Side-chain changes in a minibinder against Marseilleviridae DNMP kinase

The binder covers a mostly helical surface of the DNMP kinase from Marseilleviridae, where leucines, valines and a tyrosine lie among glutamines and lysines. It is a 63-residue minibinder, and both of its helices reach this surface. The structures and binding outcomes described here are all computed, with no measured affinities behind them.

Target sequence: MRVAFGPFMRSGKDTACLFLQKEYGGKILSFSWLLYKACNQLQETLGIPVEKDRNLLLQVGAYAKEKDPLVFVKQVREQIELNREGNIFVSDVRRKEEADMLKTQGFILIKILRDVPREYSEMEEKASALDVWDIVLDNNGTLQDFEESLKLILSR

Starting binder sequence: QTANGILVEIFKWLRGRLEEAIRRAGPKSEEAKRAYDDLLSQLDRKIAILERLVQADDEAAAQ

In the starting model, binder helix 1 places A3, I6 and L7 around target L34, I10 and W13 against target V60 and Y63, and F11 and L14 against target L42. From helix 2, L39 and L43 meet target L46, and K46 hydrogen-bonds to target Q41. Each design is compared with the template, meaning the best design up to that point. All substitutions are in the binder.

With T2->S + L7->K, predicted affinity falls. In the template, T2 only grazes target Q75 and E78, while L7 rests against target L34, K37 and A38. The variant cannot be placed on the target with confidence. A charge in leucine's largely nonpolar seat is the likelier cause, although the two substitutions are not separated.

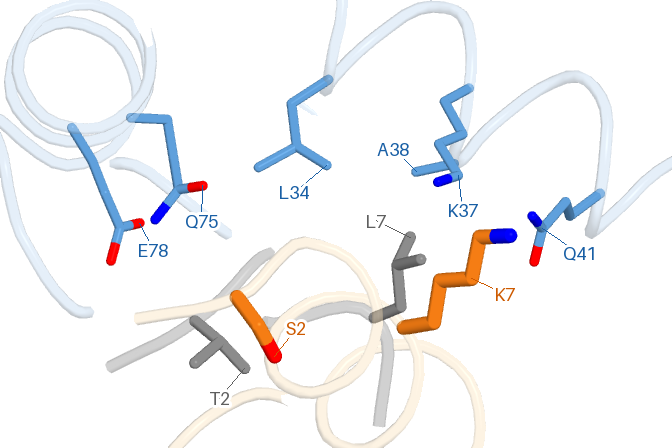
L7->K + T2->S laid onto the template's pose near target L34, K37, A38, Q75 and E78, with old side chains gray, new ones orange and target residues blue. Only one of the repeated predictions is pictured each time, with dashes for its possible hydrogen bonds; the text follows the consensus of the predictions, so the two can differ.

A3->L + E9->K is expected to be a weaker binder. Binder A3 fits against target W33 and L34 and makes a backbone hydrogen bond to target Q75, while E9 just brushes target Y63. No reliable complex emerges for the variant. Leucine may crowd the start of helix 1, or the reversed charge may be unwelcome near target K67.

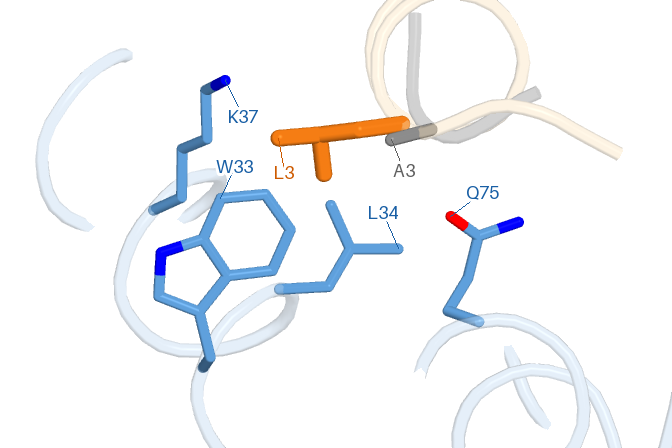
A3->L laid onto the template's pose, beside target W33, L34, K37 and Q75.

Q42->R raises predicted affinity sharply. The glutamine, on helix 2, hardly reaches target T45, whereas the arginine lies against it. Arginine's longer side chain plausibly spans the gap better, though this modest contact may not explain so large a gain. The design becomes the template.

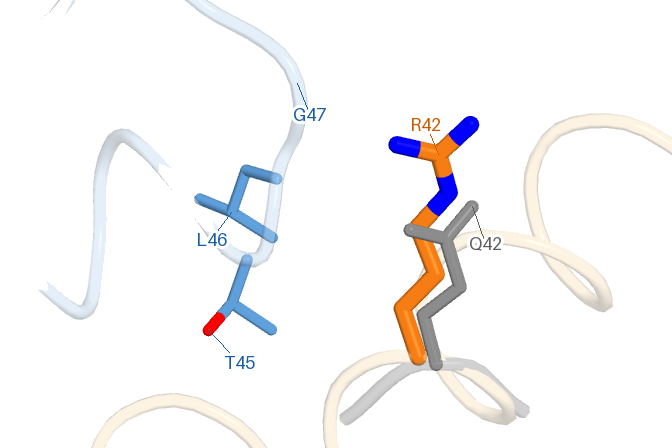
Q42->R with target T45, L46 and G47.

Q1->E + L14->K comes out far behind in the prediction. Q1, at the binder's N terminus, has only glancing contact with target Q75 and E78, while L14 leans on target L42. The variant's binding position is uncertain. Lysine facing a hydrophobic side chain seems the greater liability, but a contribution from the glutamate cannot be excluded.

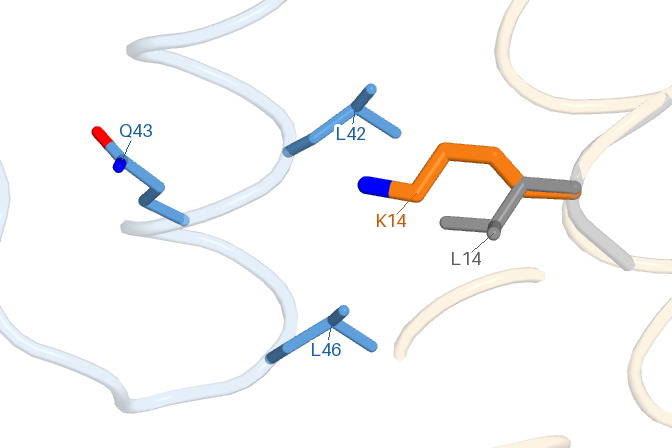
L14->K laid onto the template's pose, near target L42, Q43 and L46.

For L7->Y, predicted affinity is much lower. The tyrosine still meets target L34 and A38 but gives up leucine's contact with target K37, and binder A3 comes away from target L34. The rigid ring apparently fits this spot poorly and disturbs the packing one helical turn away.

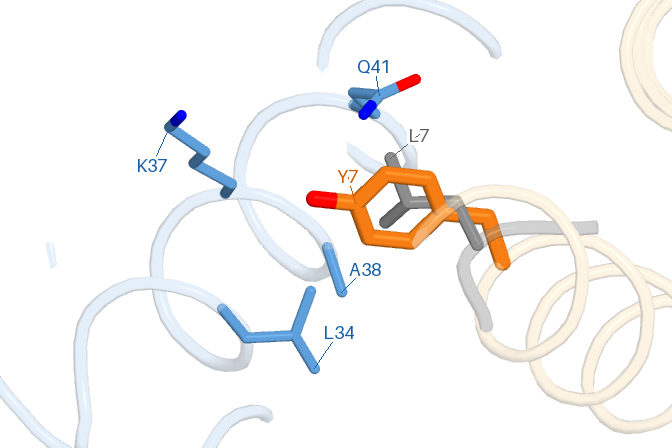
L7->Y among target L34, K37, A38 and Q41.

L14->D is expected to be a much weaker binder. Leucine offers a nonpolar partner to target L42, and with aspartate there is no dependable model of the complex. Here position 14 alone is responsible. A carboxylate is costly to shield from water, and aspartate is a poor helix former, so both the interface and helix 1 may suffer.

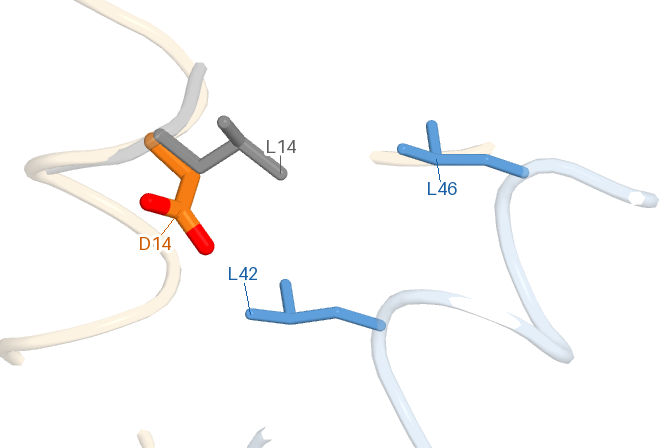
L14->D laid onto the template's pose, next to target L42 and L46.

Predicted affinity falls steeply with F11->M + W13->F. In the template, F11 covers target Q41, L42 and T45, and W13 spreads over target Q59, V60 and Y63. The variant has no well-defined placement. Both replacements are hydrophobic, which suggests that the size and shape of at least one original ring matter too.

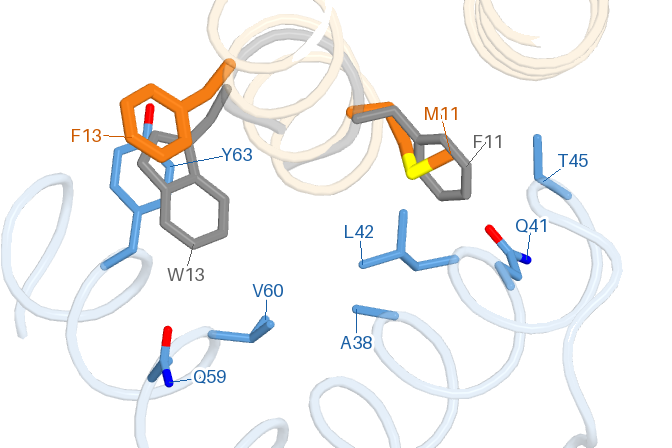
F11->M + W13->F with target Q41, L42, T45, Q59, V60 and Y63.

K46->G puts the design far behind in the prediction. The lysine reaches from helix 2 to hydrogen-bond with target Q41 and lies along target Q41 and T45. Glycine has no side chain to do either job, and the modelled complex becomes unreliable. Its flexibility may also loosen the helix.

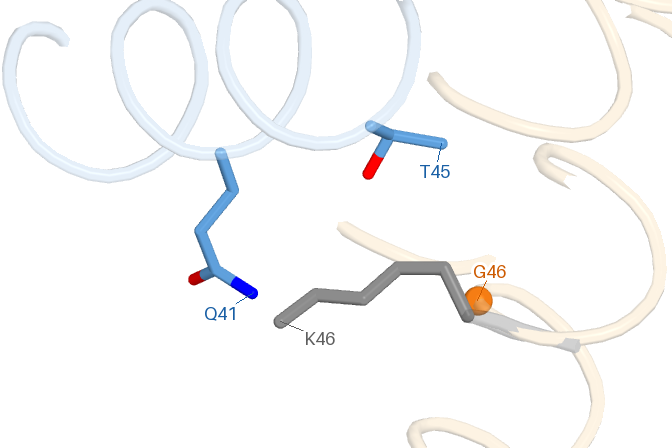
K46->G opposite target Q41 and T45.

With I6->V + I49->E, predicted affinity rises. Valine keeps isoleucine's contacts with target L34 and V71, and position 49 on helix 2 has no consistent target contact with either side chain. The contacts therefore do not explain the gain, and neither substitution can be credited alone. Both enter the template, joining R42.

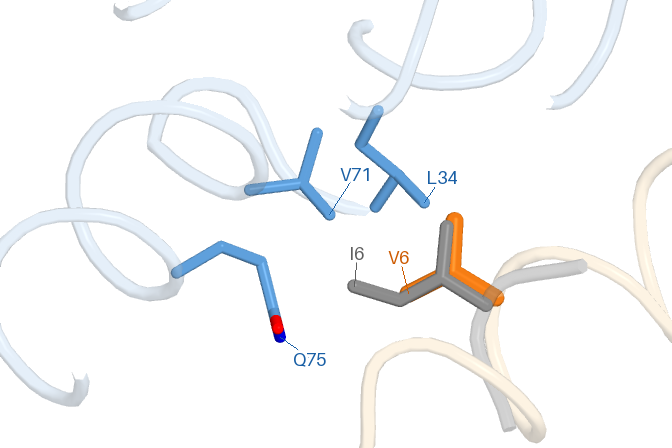
I6->V beside target L34, V71 and Q75.

L7->Q + I10->L has a much lower predicted affinity. Template L7 and I10 flank target A38, with L7 also touching target L34 and K37, and I10 touching target V60. The variant finds no convincing position on the target. Glutamine brings a polar amide into this patch and leucine moves the side-chain branch point, and either could spoil a close fit.

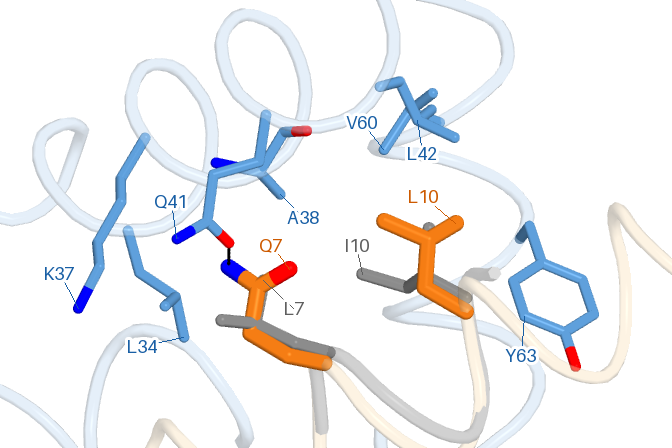
L7->Q + I10->L with target L34, K37, A38, V60 and Y63.

F11->I + W13->L is expected to be a far weaker binder. It removes the ring that covers target Q41, L42 and T45 along with the one over target Q59, V60 and Y63, leaving no trustworthy pose. As with methionine and phenylalanine at these positions, a smaller hydrophobic pair seems unable to cover the same surface.

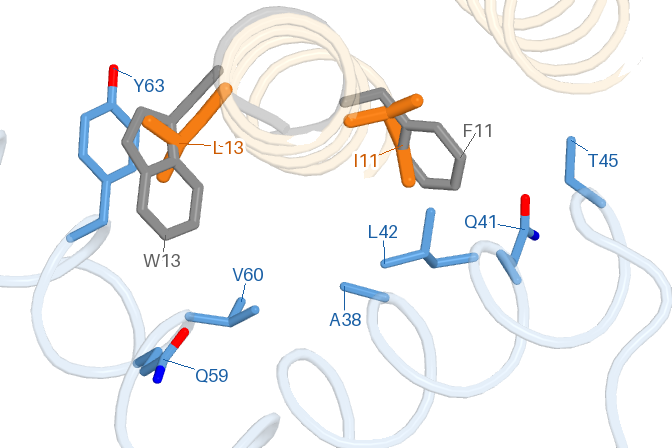
F11->I + W13->L facing target Q41, L42, T45, Q59, V60 and Y63.

For F11->L + L43->G, predicted affinity drops a long way. Binder F11 sits on target Q41, L42 and T45, and binder L43 on target L46, so both helices give up bulk facing the same target helix. The new contacts cannot be read with confidence. Lost packing and a glycine within helix 2 are both plausible causes.

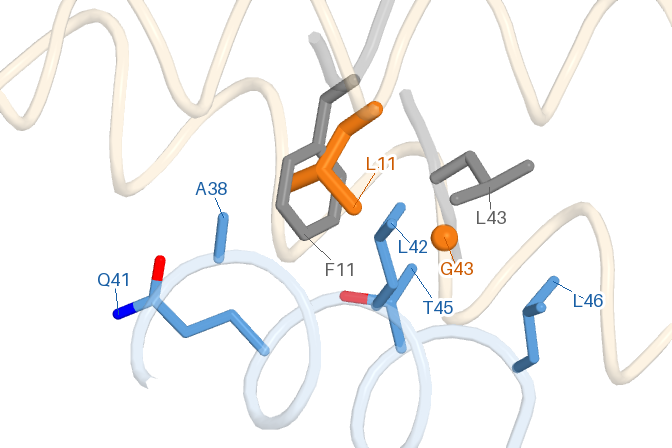
F11->L + L43->G near target Q41, L42, T45 and L46.

L7->F + R42->V comes out far behind the template in the prediction. It alters the leucine against target L34, K37 and A38 and the arginine against target T45, and the variant's placement is unresolved. Earlier single substitutions make both suspect: a ring at position 7 fares badly, and valine lacks the reach that seems to help at position 42.

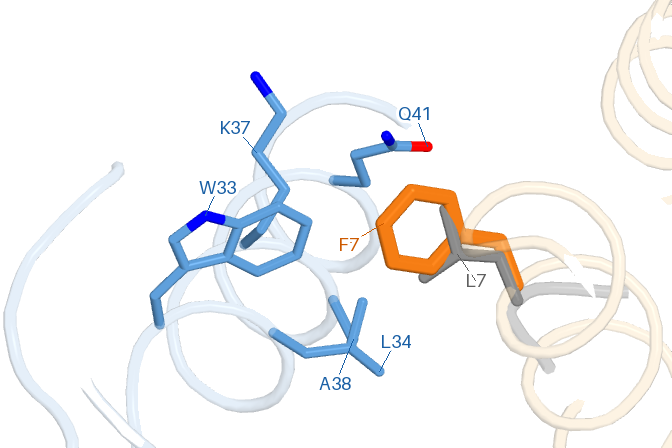
L7->F with target W33, L34, K37, A38 and Q41.

L7->A lowers predicted affinity greatly. A methyl group is probably too short to fill leucine's place among target L34, K37 and A38, and no credible bound arrangement results. Taken with the aromatic, polar and charged replacements, this points to a site that needs a medium-sized aliphatic side chain.

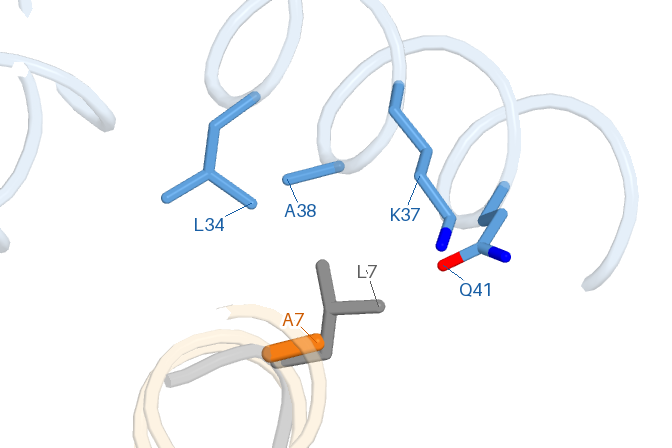
L7->A beside target L34, K37, A38 and Q41.

E9->D + L14->A is expected to be a stronger binder. Where E9 only skims target Y63 and K67, the shorter D9 forms a salt bridge with that lysine. A14 keeps just a trace of leucine's contact with target L42, and binder K46 no longer rests on target T45. The salt bridge may outweigh the lost packing, though it is not tested alone. The earlier losses at position 14 now look more like a penalty for charge than a need for leucine. Both substitutions are carried into the template.

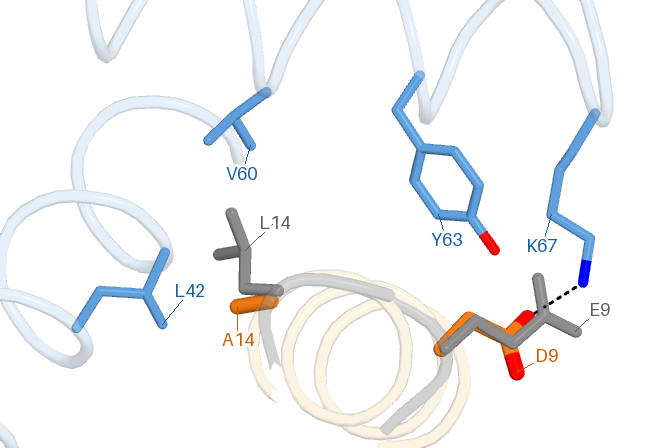
E9->D + L14->A with target L42, V60, Y63 and K67.

Predicted affinity is lower for D9->P + I10->V. Proline gives up the salt bridge to target K67 and only brushes target Y63, while valine holds on to target V60 but loses target A38. Binder A3 also leaves target L34. Binder K46 regains its hydrogen bond to target Q41 and its contact with target T45, apparently too little to compensate. Proline may additionally distort helix 1.

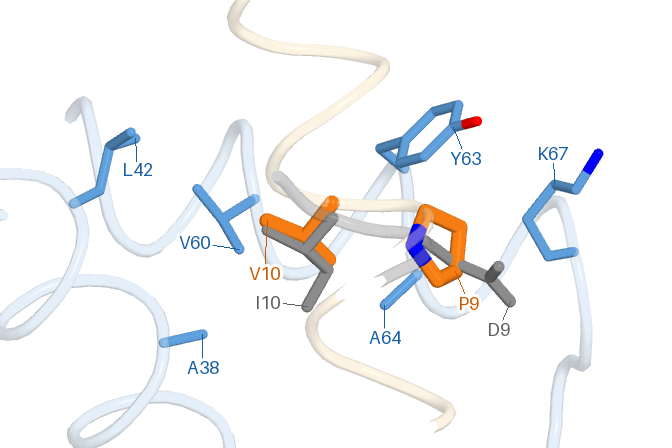
D9->P + I10->V near target A38, V60, Y63 and K67.

A3->I + A14->L comes out behind in the prediction. Isoleucine contacts target W33 in place of target L34. Leucine restores the packing against target L42 and binder K46 returns to target T45, but binder I10 loses target A38. Since earlier templates accommodate L14, bulk at position 3 may be shifting the helix, which would also fit the design containing A3->L.

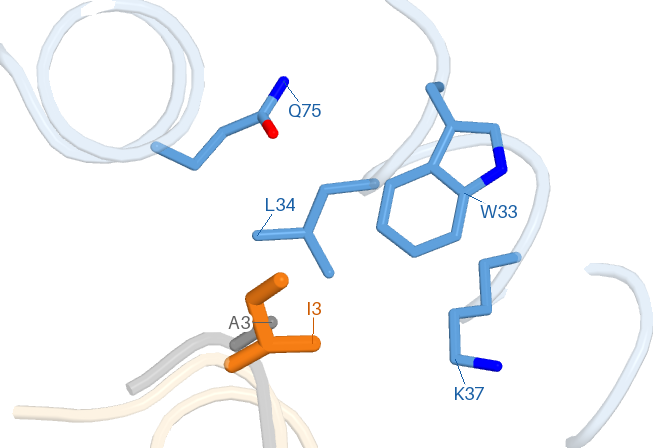
A3->I beside target W33, L34, K37 and Q75.

With G26->R + D58->R, predicted affinity is about unchanged. Position 26 is in the binder's connecting loop and position 58 is near the end of helix 2. Neither engages the target consistently before or after, which probably explains why the added positive charge matters little. The template is retained.

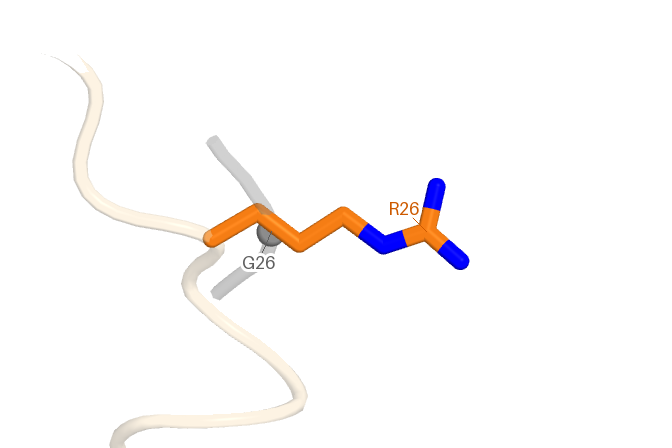
G26->R, with no target residue close enough to be drawn.

L43->Y comes out roughly level in the prediction. Tyrosine keeps leucine's contact with target L46 and adds target L42. Binder R42 gains a hydrogen bond to the backbone of target L46, and binder K46 gains one to target Q41, but binder L39 loses its contact with target L46. The gains and the loss may offset each other, and the substitution is not adopted.

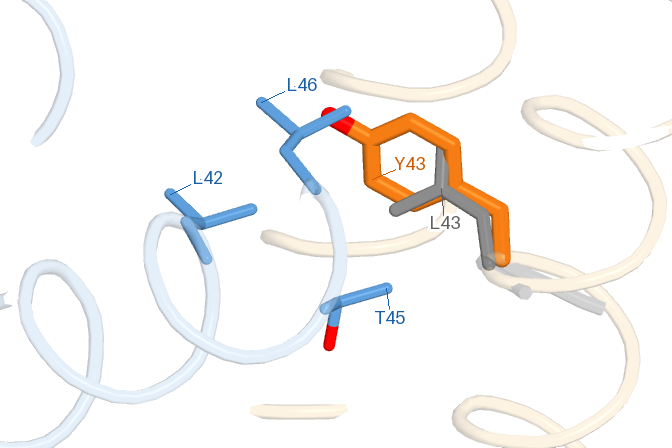
L43->Y with target L42, T45 and L46.

The best design overall carries I6->V + E9->D + L14->A + Q42->R + I49->E. It is expected to be a much stronger binder than the starting design, and its interface is modelled with confidence.

Final binder sequence: QTANGVLVDIFKWARGRLEEAIRRAGPKSEEAKRAYDDLLSRLDRKIAELERLVQADDEAAAQ

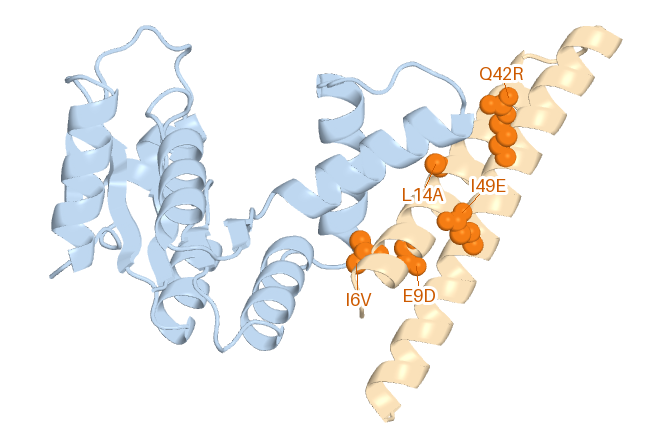
The whole final complex, with the target pale blue, the binder pale orange and the side chains that differ from the start as orange spheres.

Against this target, the predictions favor a closely fitted hydrophobic face on binder helix 1. The clearest preference is for leucine at position 7, against target L34, K37 and A38. Beside it, they favor a small residue at position 3, valine or isoleucine at 6, isoleucine at 10, phenylalanine at 11 over target Q41, L42 and T45, and tryptophan at 13 over target Q59, V60 and Y63, although these preferences rest on paired substitutions. Polar contacts accompany that face: binder D9 pairs with target K67, and binder R17, which is never varied, hydrogen-bonds to target Q59.

On helix 2, the predictions favor arginine at position 42 against target T45, lysine at 46 against target Q41, and hydrophobic side chains at 39 and 43 near target L46, with leucine or tyrosine serving at 43. Position 14 can be as small as alanine but is best left uncharged. The predictions argue against rings, polar groups or alanine at position 7, against shrinking the aromatic pair, against extra bulk at position 3, and against glycine or proline at the helical interface positions tested.